# Tuning a minibinder against a GIY-YIG domain protein

A tryptophan sits among the valines and leucines of our site, in a helix close to loops carrying charged residues. The target is a GIY-YIG domain-containing protein from Kickxellaceae, and the binder is a 91-residue helical miniprotein.

Target: MQDIDTHCTFYCCYLLRSLKPGSRNYAYVGSTPDPVRRLRQHNGEVTAGAMSTRNRRPWEMVLIVHGFASKSAALQLEWAWQHPDRSRHATMDAIPDTLRRVVYGRAQNTLDTKLTTLCALLAIAPFRFWPLKVVCPSADLHTDLLSRMPSTLPGHISVDFADIPLTFEQCQQPGTYLGAPAPGELCAACNHRLTESRPWGACRACGAAWHLVCVARNDVTSSDDHLVPGTGRCCKCCETFAWGQAVSAFMSSK

Starting binder: MLIKRLKKMIKVIKKFLDKSNGKNISHMVITLEVFIEIMLEEDSSDKLEEVYDKLEKLMKNLNTESEEELKEKLAEVVKLIEEELEKEEKK

Predicted structure:
């Protein structure tokens, strides 16, 4: 729990698979602020290696999940992913019927089970409300993940075929993490000042900054199940964005 | 559209409180503040201004109050919204 001192601009959950002959069906779930360093630890490339995974080295990082509002949020997903049978979130009633046999089956440490468990968890509370991004560097695995996803997966959760960010800078994409607004910075929609006290965001495509109210205004009444739609649109360039991700970015600026 | 929006808020917040142990309450508070602000731009209401003020205070205290305290205050917000709904339905 501890050291939540990070205004931590990045914390992810990750999935490893063993590359050791005879162990290729073994998988491991963890969390980290630095996936590059963590993978090296698991593979024994630095002194403080991970003890629980040393016997099945080497490992590859199959995917990461990021976009968490906090380290605490990432740890909640990690726990549920590691231990769905003990998680208060991954109840039998919450997990889709078609996925229950894999999620609660005997083979908890296999790649198949961990992939299926992740897909199930992303469709249930509280994780379904978070602006999570799954990043997967394998086209075959990406296709496999999409085939496992429940039809109820929220549109604001993305599953991207892309390189896993290997550096902290790669995880800080424009429009994903916010600092304080620049002194005197104006909302692109209403031309009033942006302040830390009023929810605001920035477009990942064009960099325009705006109040969340100003970009939400026309979409707010479209869904019975949501207060605002799952997607919004930049008022300057019309690029779409996930509402949960914009809220998480604002949260990270506090 | 005020009655419809009030009902929507009550439905969403109650569903959140019923299914959540209080985690990610920060996302709910910020989302509510945006929704209420939009409503106040379109329809003035002393009760909804009181709701907005409570949400603003909650947002300032997200890091200092316990999950249970935050959930209790969010439940107070629901009661205020229910009161406004009853008033509007009597018109």
């Amino acid at each position: 729990m501890q050291d939540i001192d990070t205004h931590c601009t990045f914390y992810c959950c990750y999935l490893l698979r063993s590359l050791k002959p005879g162990s290729r069906n073994y998988a491991y779930v963890g969390s980290t602020p630095d996936p590059v360093r963590r993978l090296r630890q698991h593979n024994g490339e630095v002194t403080a290696g991970a003890m629980s995974t040393r016997n099945r080295r080497p490992w590859e990082m199959v995917l990461i999940v990021h976009g968490f509002a906090s380290k605490s949020a990432a740890l909640q997903l990690e726990w549920a992913w590691q231990h769905p049978d003990r998680s208060r979130h991954a109840t039998m009633d919450a997990i889709p019927d078609t996925l229950r046999r894999v999620v609660y089956g005997r083979a908890q440490n296999t790649l198949d089970t961990k992939l299926t468990t992740l897909c199930a968890l992303l469709a249930i509370a509280p994780f379904r409300f978070w602006p999570l991004k799954v990043v997967c560097p394998s086209a075959d695995l990406h296709t496999d993940l999409l085939s496992r996803m429940p039809s109820t997966l929220p549109g604001h959760i993305s599953v991207d075929f892309a390189d896993i960010p290997l550096t902290f800078e790669q995880c800080q994409q424009p429009g994903t993490y916010l600092g304080a607004p620049a002194p005197g910075e104006l909302c692109a929609a209403c031309n009033h000042r942006l302040t830390e006290s009023r929810p605001w965001g920035a477009c990942r495509a064009c960099g325009a900054a705006w109040h969340l109210v100003c970009v939400a205004r026309n979409d707010v009444t479209s869904s019975d199940d949501h207060l605002v739609p799952g997607t919004g649109r930049c008022c300057k360039c019309c690029e779409t964005f996930a509402w949960g991700q914009a809220v998480s970015a604002f949260m990270s600026s506090k | 559209m005020l009655i419809k929006r009030l009902k929507k808020m009550i439905k969403v917040i109650k569903k959140f409180l019923d299914k959540s142990n209080g985690k990610n309450i920060s996302h709910m508070v910020i989302t509510l503040e945006v929704f209420i602000e939009i409503m106040l731009e379109e329809d003035s209401s002393d009760k909804l201004e009181e709701v907005y003020d409570k949400l603003e205070k909650l947002m300032k205290n997200l890091n200092t109050e316990s999950e249970e305290e935050l959930k209790e205050k969010l439940a107070e917000v629901v009661k205020l919204i229910e009161e406004e709904l009853e008033k509007e339905e009597k018109k």

All structures and outcomes here are computed from predicted models of the interface, not measured. Each mutant is built on, and compared with, the working design, the best so far.

## p.Ile30Gln/p.Phe35Leu/p.Glu37Asp

Problem: In binder helix 2, Ile30 contacts the target's Pro199, Val247, Phe250 and Met251, Phe35 covers Val220 and Leu227, and Glu37 pairs with Arg198. Could these swaps weaken the interaction?

Solution: Yes, the prediction is far weaker, with no reliable placement of the binder. Burying a polar glutamine in a greasy patch while shortening two other side chains is probably costly.

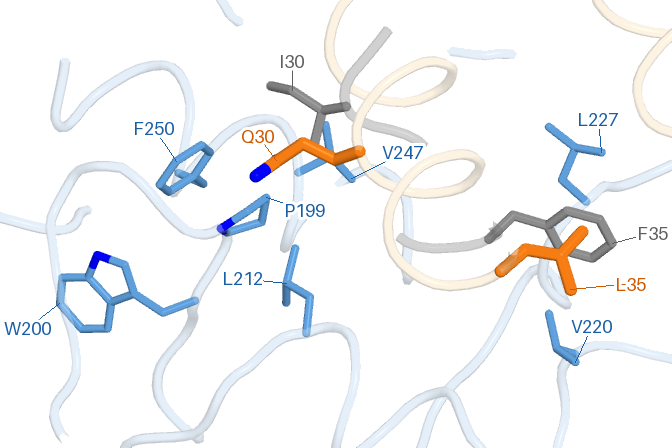
Binder swaps p.Ile30Gln/p.Phe35Leu near target Pro199, Val220, Leu227 and Phe250, with old side chains gray, new ones orange and target residues blue. These views use one predicted model apiece and draw its polar contacts as dashes; the text counts only contacts that most of the models share.

## p.Asn21Leu/p.Ser26Leu/p.Glu41Asp

Problem: The binder's loop residue Asn21 has no lasting contact. In helix 2, Ser26 touches target Met251 and Glu41 pairs with Arg217. Do these swaps make a better binder?

Solution: No, a worse one is predicted. The model cannot settle on a binding arrangement, so crowding by the larger Leu26 is only a guess.

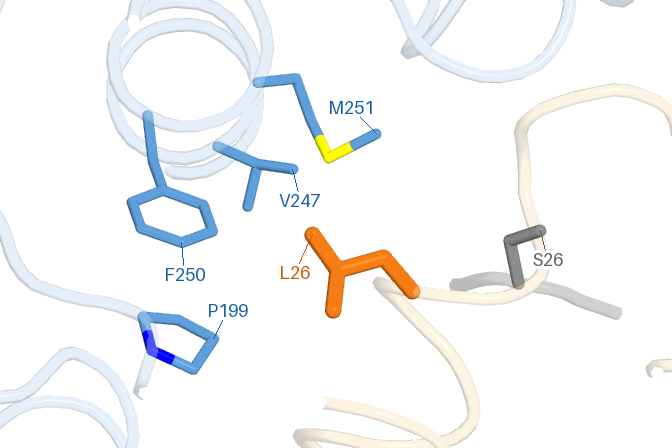
p.Ser26Leu beside target Val247, Phe250 and Met251.

## p.Val12Arg/p.Val34Ile/p.Glu41Asp

Problem: Binder Val12, in helix 1, touches target Leu227. In helix 2, Val34 meets Pro199, Leu212 and Val213, and Glu41 pairs with Arg217. How is the thermodynamic favourability of binding affected?

Solution: It goes down in the model. Arg12 still touches Leu227 and Asp41 keeps the salt bridge, but Ile34 loses Pro199, and binder His27 stops packing against Ser248. Extra bulk at 34 may disturb the fit.

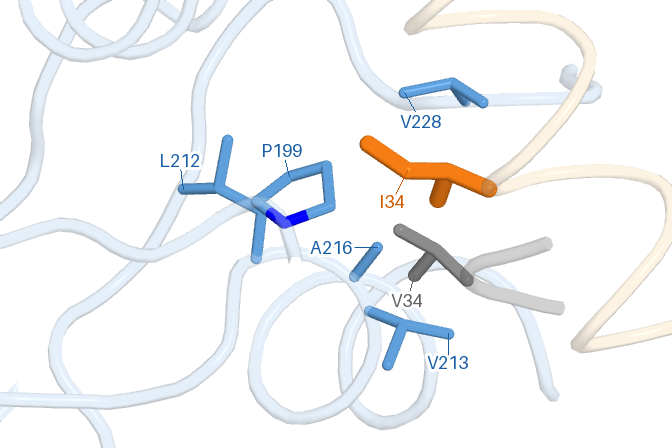
p.Val34Ile among target Pro199, Leu212 and Val213.

## p.Met9His/p.Thr31Asn/p.Glu69Gln

Problem: Binder Met9 (helix 1) grazes target Leu227, Thr31 (helix 2) rests on Leu227 and Val228, and Glu69 (helix 4) has no stable contact. Would this mutant outcompete the working design?

Solution: Yes, the prediction suggests it would, and all three swaps carry forward. The binder shifts: His9 meets His226 and Leu227, Asn31 hydrogen-bonds to Trp243, and binder Arg5 reaches Val220's backbone. These polar links plausibly outweigh the packing that other residues lose on Leu227.

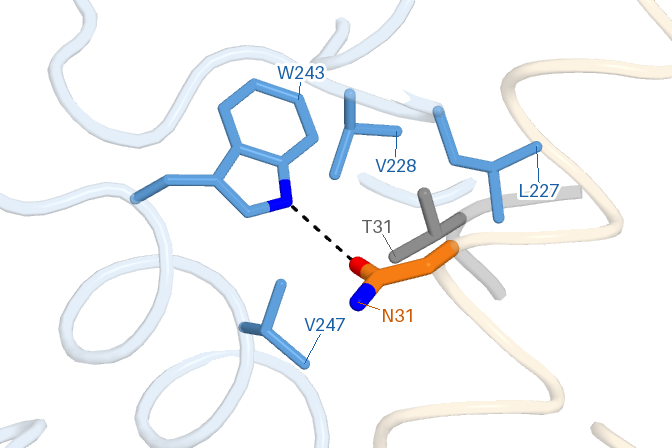
p.Thr31Asn near target Leu227, Val228 and Trp243.

## p.Arg5Val/p.Lys8Gln/p.Ile38Leu

Problem: In binder helix 1, Arg5 hydrogen-bonds to the target backbone at Val220 and Ser223, and Lys8 at Asp224. Helix 2's Ile38 touches Val213 and Val220. True or false: these swaps would cost some binding.

Solution: True, a loss is predicted. Val5 rests on Leu227, Gln8 only brushes Asp225, and Leu38 trades Val220 for Arg217. Losing the long hydrogen-bond donors probably loosens the hold on this loop.

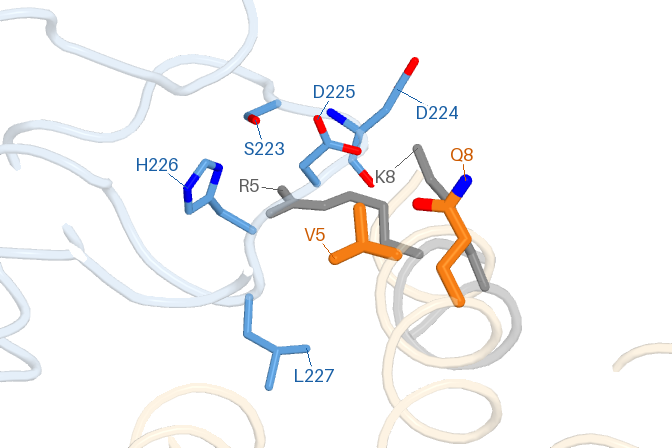
p.Arg5Val/p.Lys8Gln along the target loop from Ser223 to Leu227.

## p.Leu17Ile/p.Lys23Asn/p.Met59Gln

Problem: Binder Leu17 (helix 1) and Lys23 (helix 2) make no lasting contact, while Met59 (helix 3) leans on target Pro199. Could these swaps weaken the interaction?

Solution: Unlikely; it is predicted to be much stronger, and this becomes the working design. Gln59 keeps Pro199, adds Phe250, and hydrogen-bonds to Lys254 and Ser197's backbone. Its amide seems suited to this polar rim, though it cannot take sole credit. Asn23 skims Met251, Ile17 stays clear, and binder His9 now bonds to Asp225's backbone.

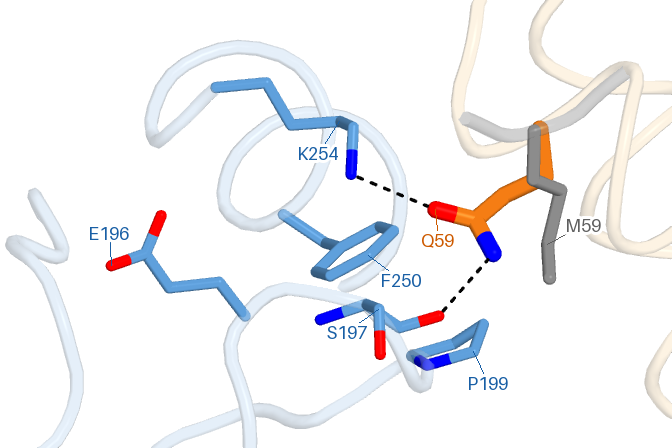
p.Met59Gln with target Ser197, Pro199, Phe250 and Lys254.

## p.Arg5Lys/p.Asn21Thr/p.Phe35Ala

Problem: Binder Arg5 bonds to the target backbone at Val220, Ser223 and His226, loop residue Asn21 is free, and Phe35 covers Val220 and Leu227. Do these swaps make a better binder?

Solution: No, a far worse one is predicted. Lys5 finds backbone bonds and a salt bridge with Asp224, but Ala35 cannot reach Val220, and binder His9 loses its bond to Asp225. Charge pairing apparently does not make up for these losses.

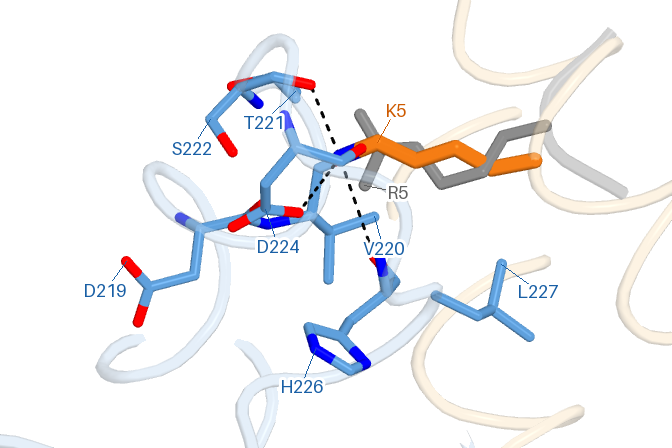
p.Arg5Lys near target Val220, Ser222, Asp224 and His226.

## p.His27Phe/p.Glu33Val/p.Phe35Val

Problem: Along binder helix 2, His27 hydrogen-bonds to target Ser248, Glu33 touches Pro199, and Phe35 spans Val220 and Leu227. How is the favourability of binding affected?

Solution: It drops sharply in the model. Val33 keeps Pro199 and Phe27 gains Pro131, but a phenyl ring cannot replace the bond to Ser248, and Val35 misses Val220. Both losses probably contribute.

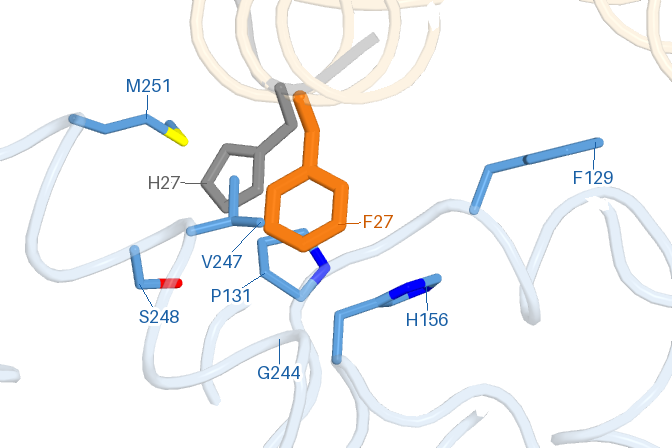
p.His27Phe near target Pro131, Val247, Ser248 and Met251.

## p.Val34Leu/p.Asn63Val/p.Glu68Asp

Problem: Binder Val34 sits against target Val213 and Trp243, Asn63 (helix 3) bonds to Lys254's backbone, and Glu68 (helix 4) is free. Would this mutant outcompete the working design?

Solution: No, it is predicted to lose by a wide margin. Leu34 adds Pro199 and Leu212, but its bulk may push the binder out of position. Val63 still touches Lys254 but has no polar group for the hydrogen bond.

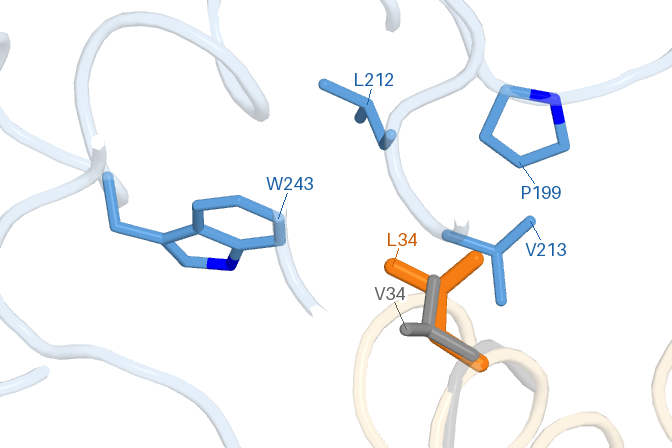
p.Val34Leu among target Pro199, Leu212, Val213 and Trp243.

## p.Asn23Tyr/p.Asn31Asp/p.Lys60Glu

Problem: Binder Asn23 skims target Met251, Asn31 bonds to Trp243, and Lys60 (helix 3) touches Ser197. True or false: these swaps would cost some binding.

Solution: True, according to the prediction. Tyr23 packs against Cys8 and Met251, while Asp31 and Glu60 keep their partners, so contacts do not explain the drop. Added negative charge may be unwelcome, with Asp31 by a hydrophobic patch and Glu60 near the loop carrying target Glu196.

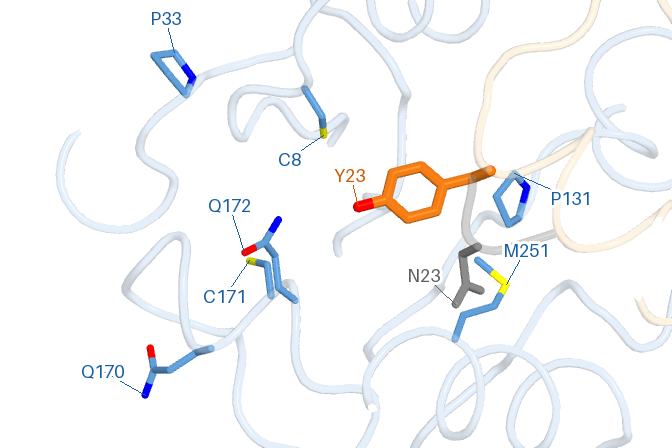
p.Asn23Tyr near target Cys8 and Met251.

## p.Asn23Asp/p.Asn31Arg/p.Glu33Lys

Problem: In binder helix 2, Asn23 brushes target Met251, Asn31 meets Val228 and Trp243, and Glu33 rests on Pro199. Could these swaps weaken the interaction?

Solution: Yes, a large weakening is predicted. Asp23 drifts clear, Arg31 and Lys33 make only glancing contacts, and the bond to Trp243 disappears. Arginine is probably too long for the space at 31.

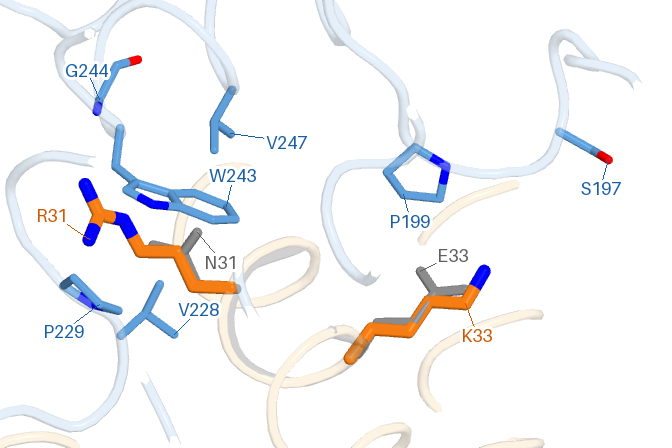
p.Asn31Arg/p.Glu33Lys near target Pro199, Val228 and Trp243.

## p.Ile13Ala/p.Asn23Gln/p.Ile38Phe

Problem: Binder Ile13 (helix 1) grazes target Leu227, Asn23 grazes Met251, and Ile38 nestles against Val213, Ala216 and Val220. Do these swaps make a better binder?

Solution: No, the model makes it far worse. Ala13 loses touch, Gln23 changes little, and Phe38 leaves Val213 and Ala216 for Arg217 and Thr221. The ring seems too large for isoleucine's niche.

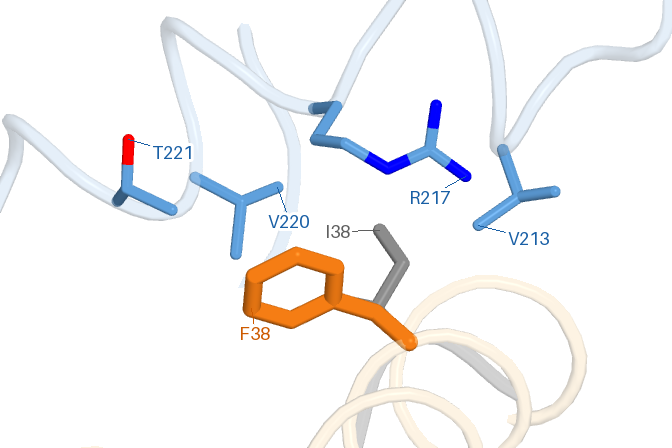
p.Ile38Phe along target Val213, Arg217, Val220 and Thr221.

## p.Glu37Met/p.Glu42Leu/p.Glu67Arg

Problem: Binder Glu37 pairs with target Arg198, Glu42 (helix 2) brushes Thr221, and Glu67 (helix 4) is free. How is the favourability of binding affected?

Solution: It is computed to go down. Met37 still lies against Arg198 and Val213, but being neutral it forms no salt bridge, the likeliest cause. Leu42 and Arg67 find no new partners.

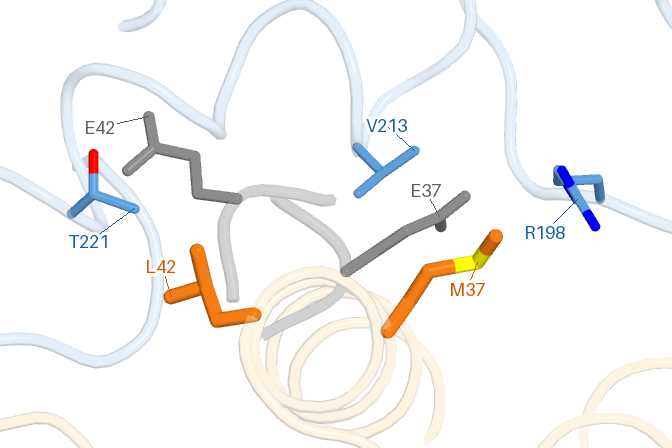
p.Glu37Met/p.Glu42Leu near target Arg198, Val213 and Thr221.

## p.Asn21Ser/p.Asn24Glu/p.Phe35Ala

Problem: Binder Asn21 (loop) and Asn24 (helix 2) have no stable partners, while Phe35 covers target Val220 and Leu227. Would this mutant outcompete the working design?

Solution: No, it would be expected to lose. Ser21 and Glu24 stay free. Ala35 gives up Val220, as does binder Ile38, and Arg5 loses its bond there, suggesting that the large ring steadies its neighbours.

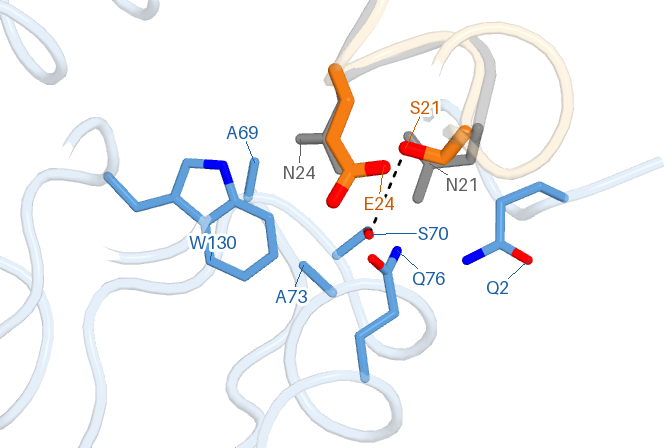
p.Asn24Glu/p.Asn21Ser with target Ser70, Gln76 and Trp130.

## p.Asn31Ser/p.Glu41Leu/p.Glu67Tyr

Problem: Binder Asn31 bonds to target Trp243, Glu41 pairs with Arg217, and Glu67 is free. True or false: these swaps would cost some binding.

Solution: True, and the predicted loss is large. Ser31 seems too short to reach Trp243, Leu41 touches Arg217 without pairing charges, and Tyr67 stays clear. A new salt bridge from binder Lys8 to Asp224 apparently cannot compensate.

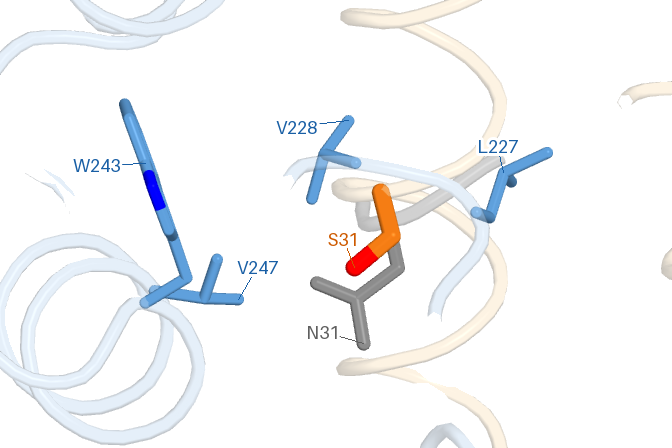
p.Asn31Ser near target Leu227, Val228, Trp243 and Val247.

## What this target wants

The best design carries p.Met9His/p.Leu17Ile/p.Lys23Asn/p.Thr31Asn/p.Met59Gln/p.Glu69Gln. Its interface is confidently modelled, and it is predicted to bind far better than the start.

Final binder: MLIKRLKKHIKVIKKFIDKSNGNNISHMVINLEVFIEIMLEEDSSDKLEEVYDKLEKLQKNLNTESEEQLKEKLAEVVKLIEEELEKEEKK

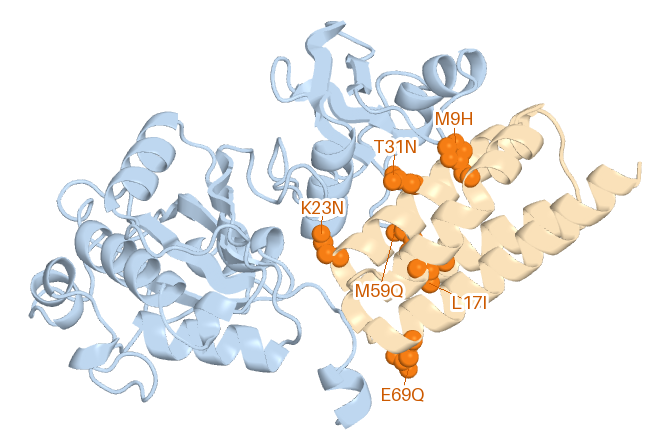
The final complex, with the target pale blue, the binder pale orange and the changed side chains as orange spheres.

Because swaps came in threes, lessons about single positions are inferences. The predictions favour a hydrophobic face on binder helix 2: Ile30 against target Pro199 and Phe250, compact Val34 by Val213 and Trp243, large Phe35 over Val220 and Leu227, and Ile38 beside Ala216.

Around that face they favour polar side chains with the reach to meet their partners. Binder His27 bonds to target Ser248, neutral Asn31 to Trp243, and Glu37 and Glu41 pair with Arg198 and Arg217. Arg5 and His9 hold the backbone between target Val220 and His226, while the amides of Gln59 and Asn63 secure the rim at Ser197 and Lys254.

The predictions argue against shrinking Phe35, enlarging Val34 or Ile38, making position 30 polar, charging position 31, or trading hydrogen bonds and salt bridges for greasy contact alone.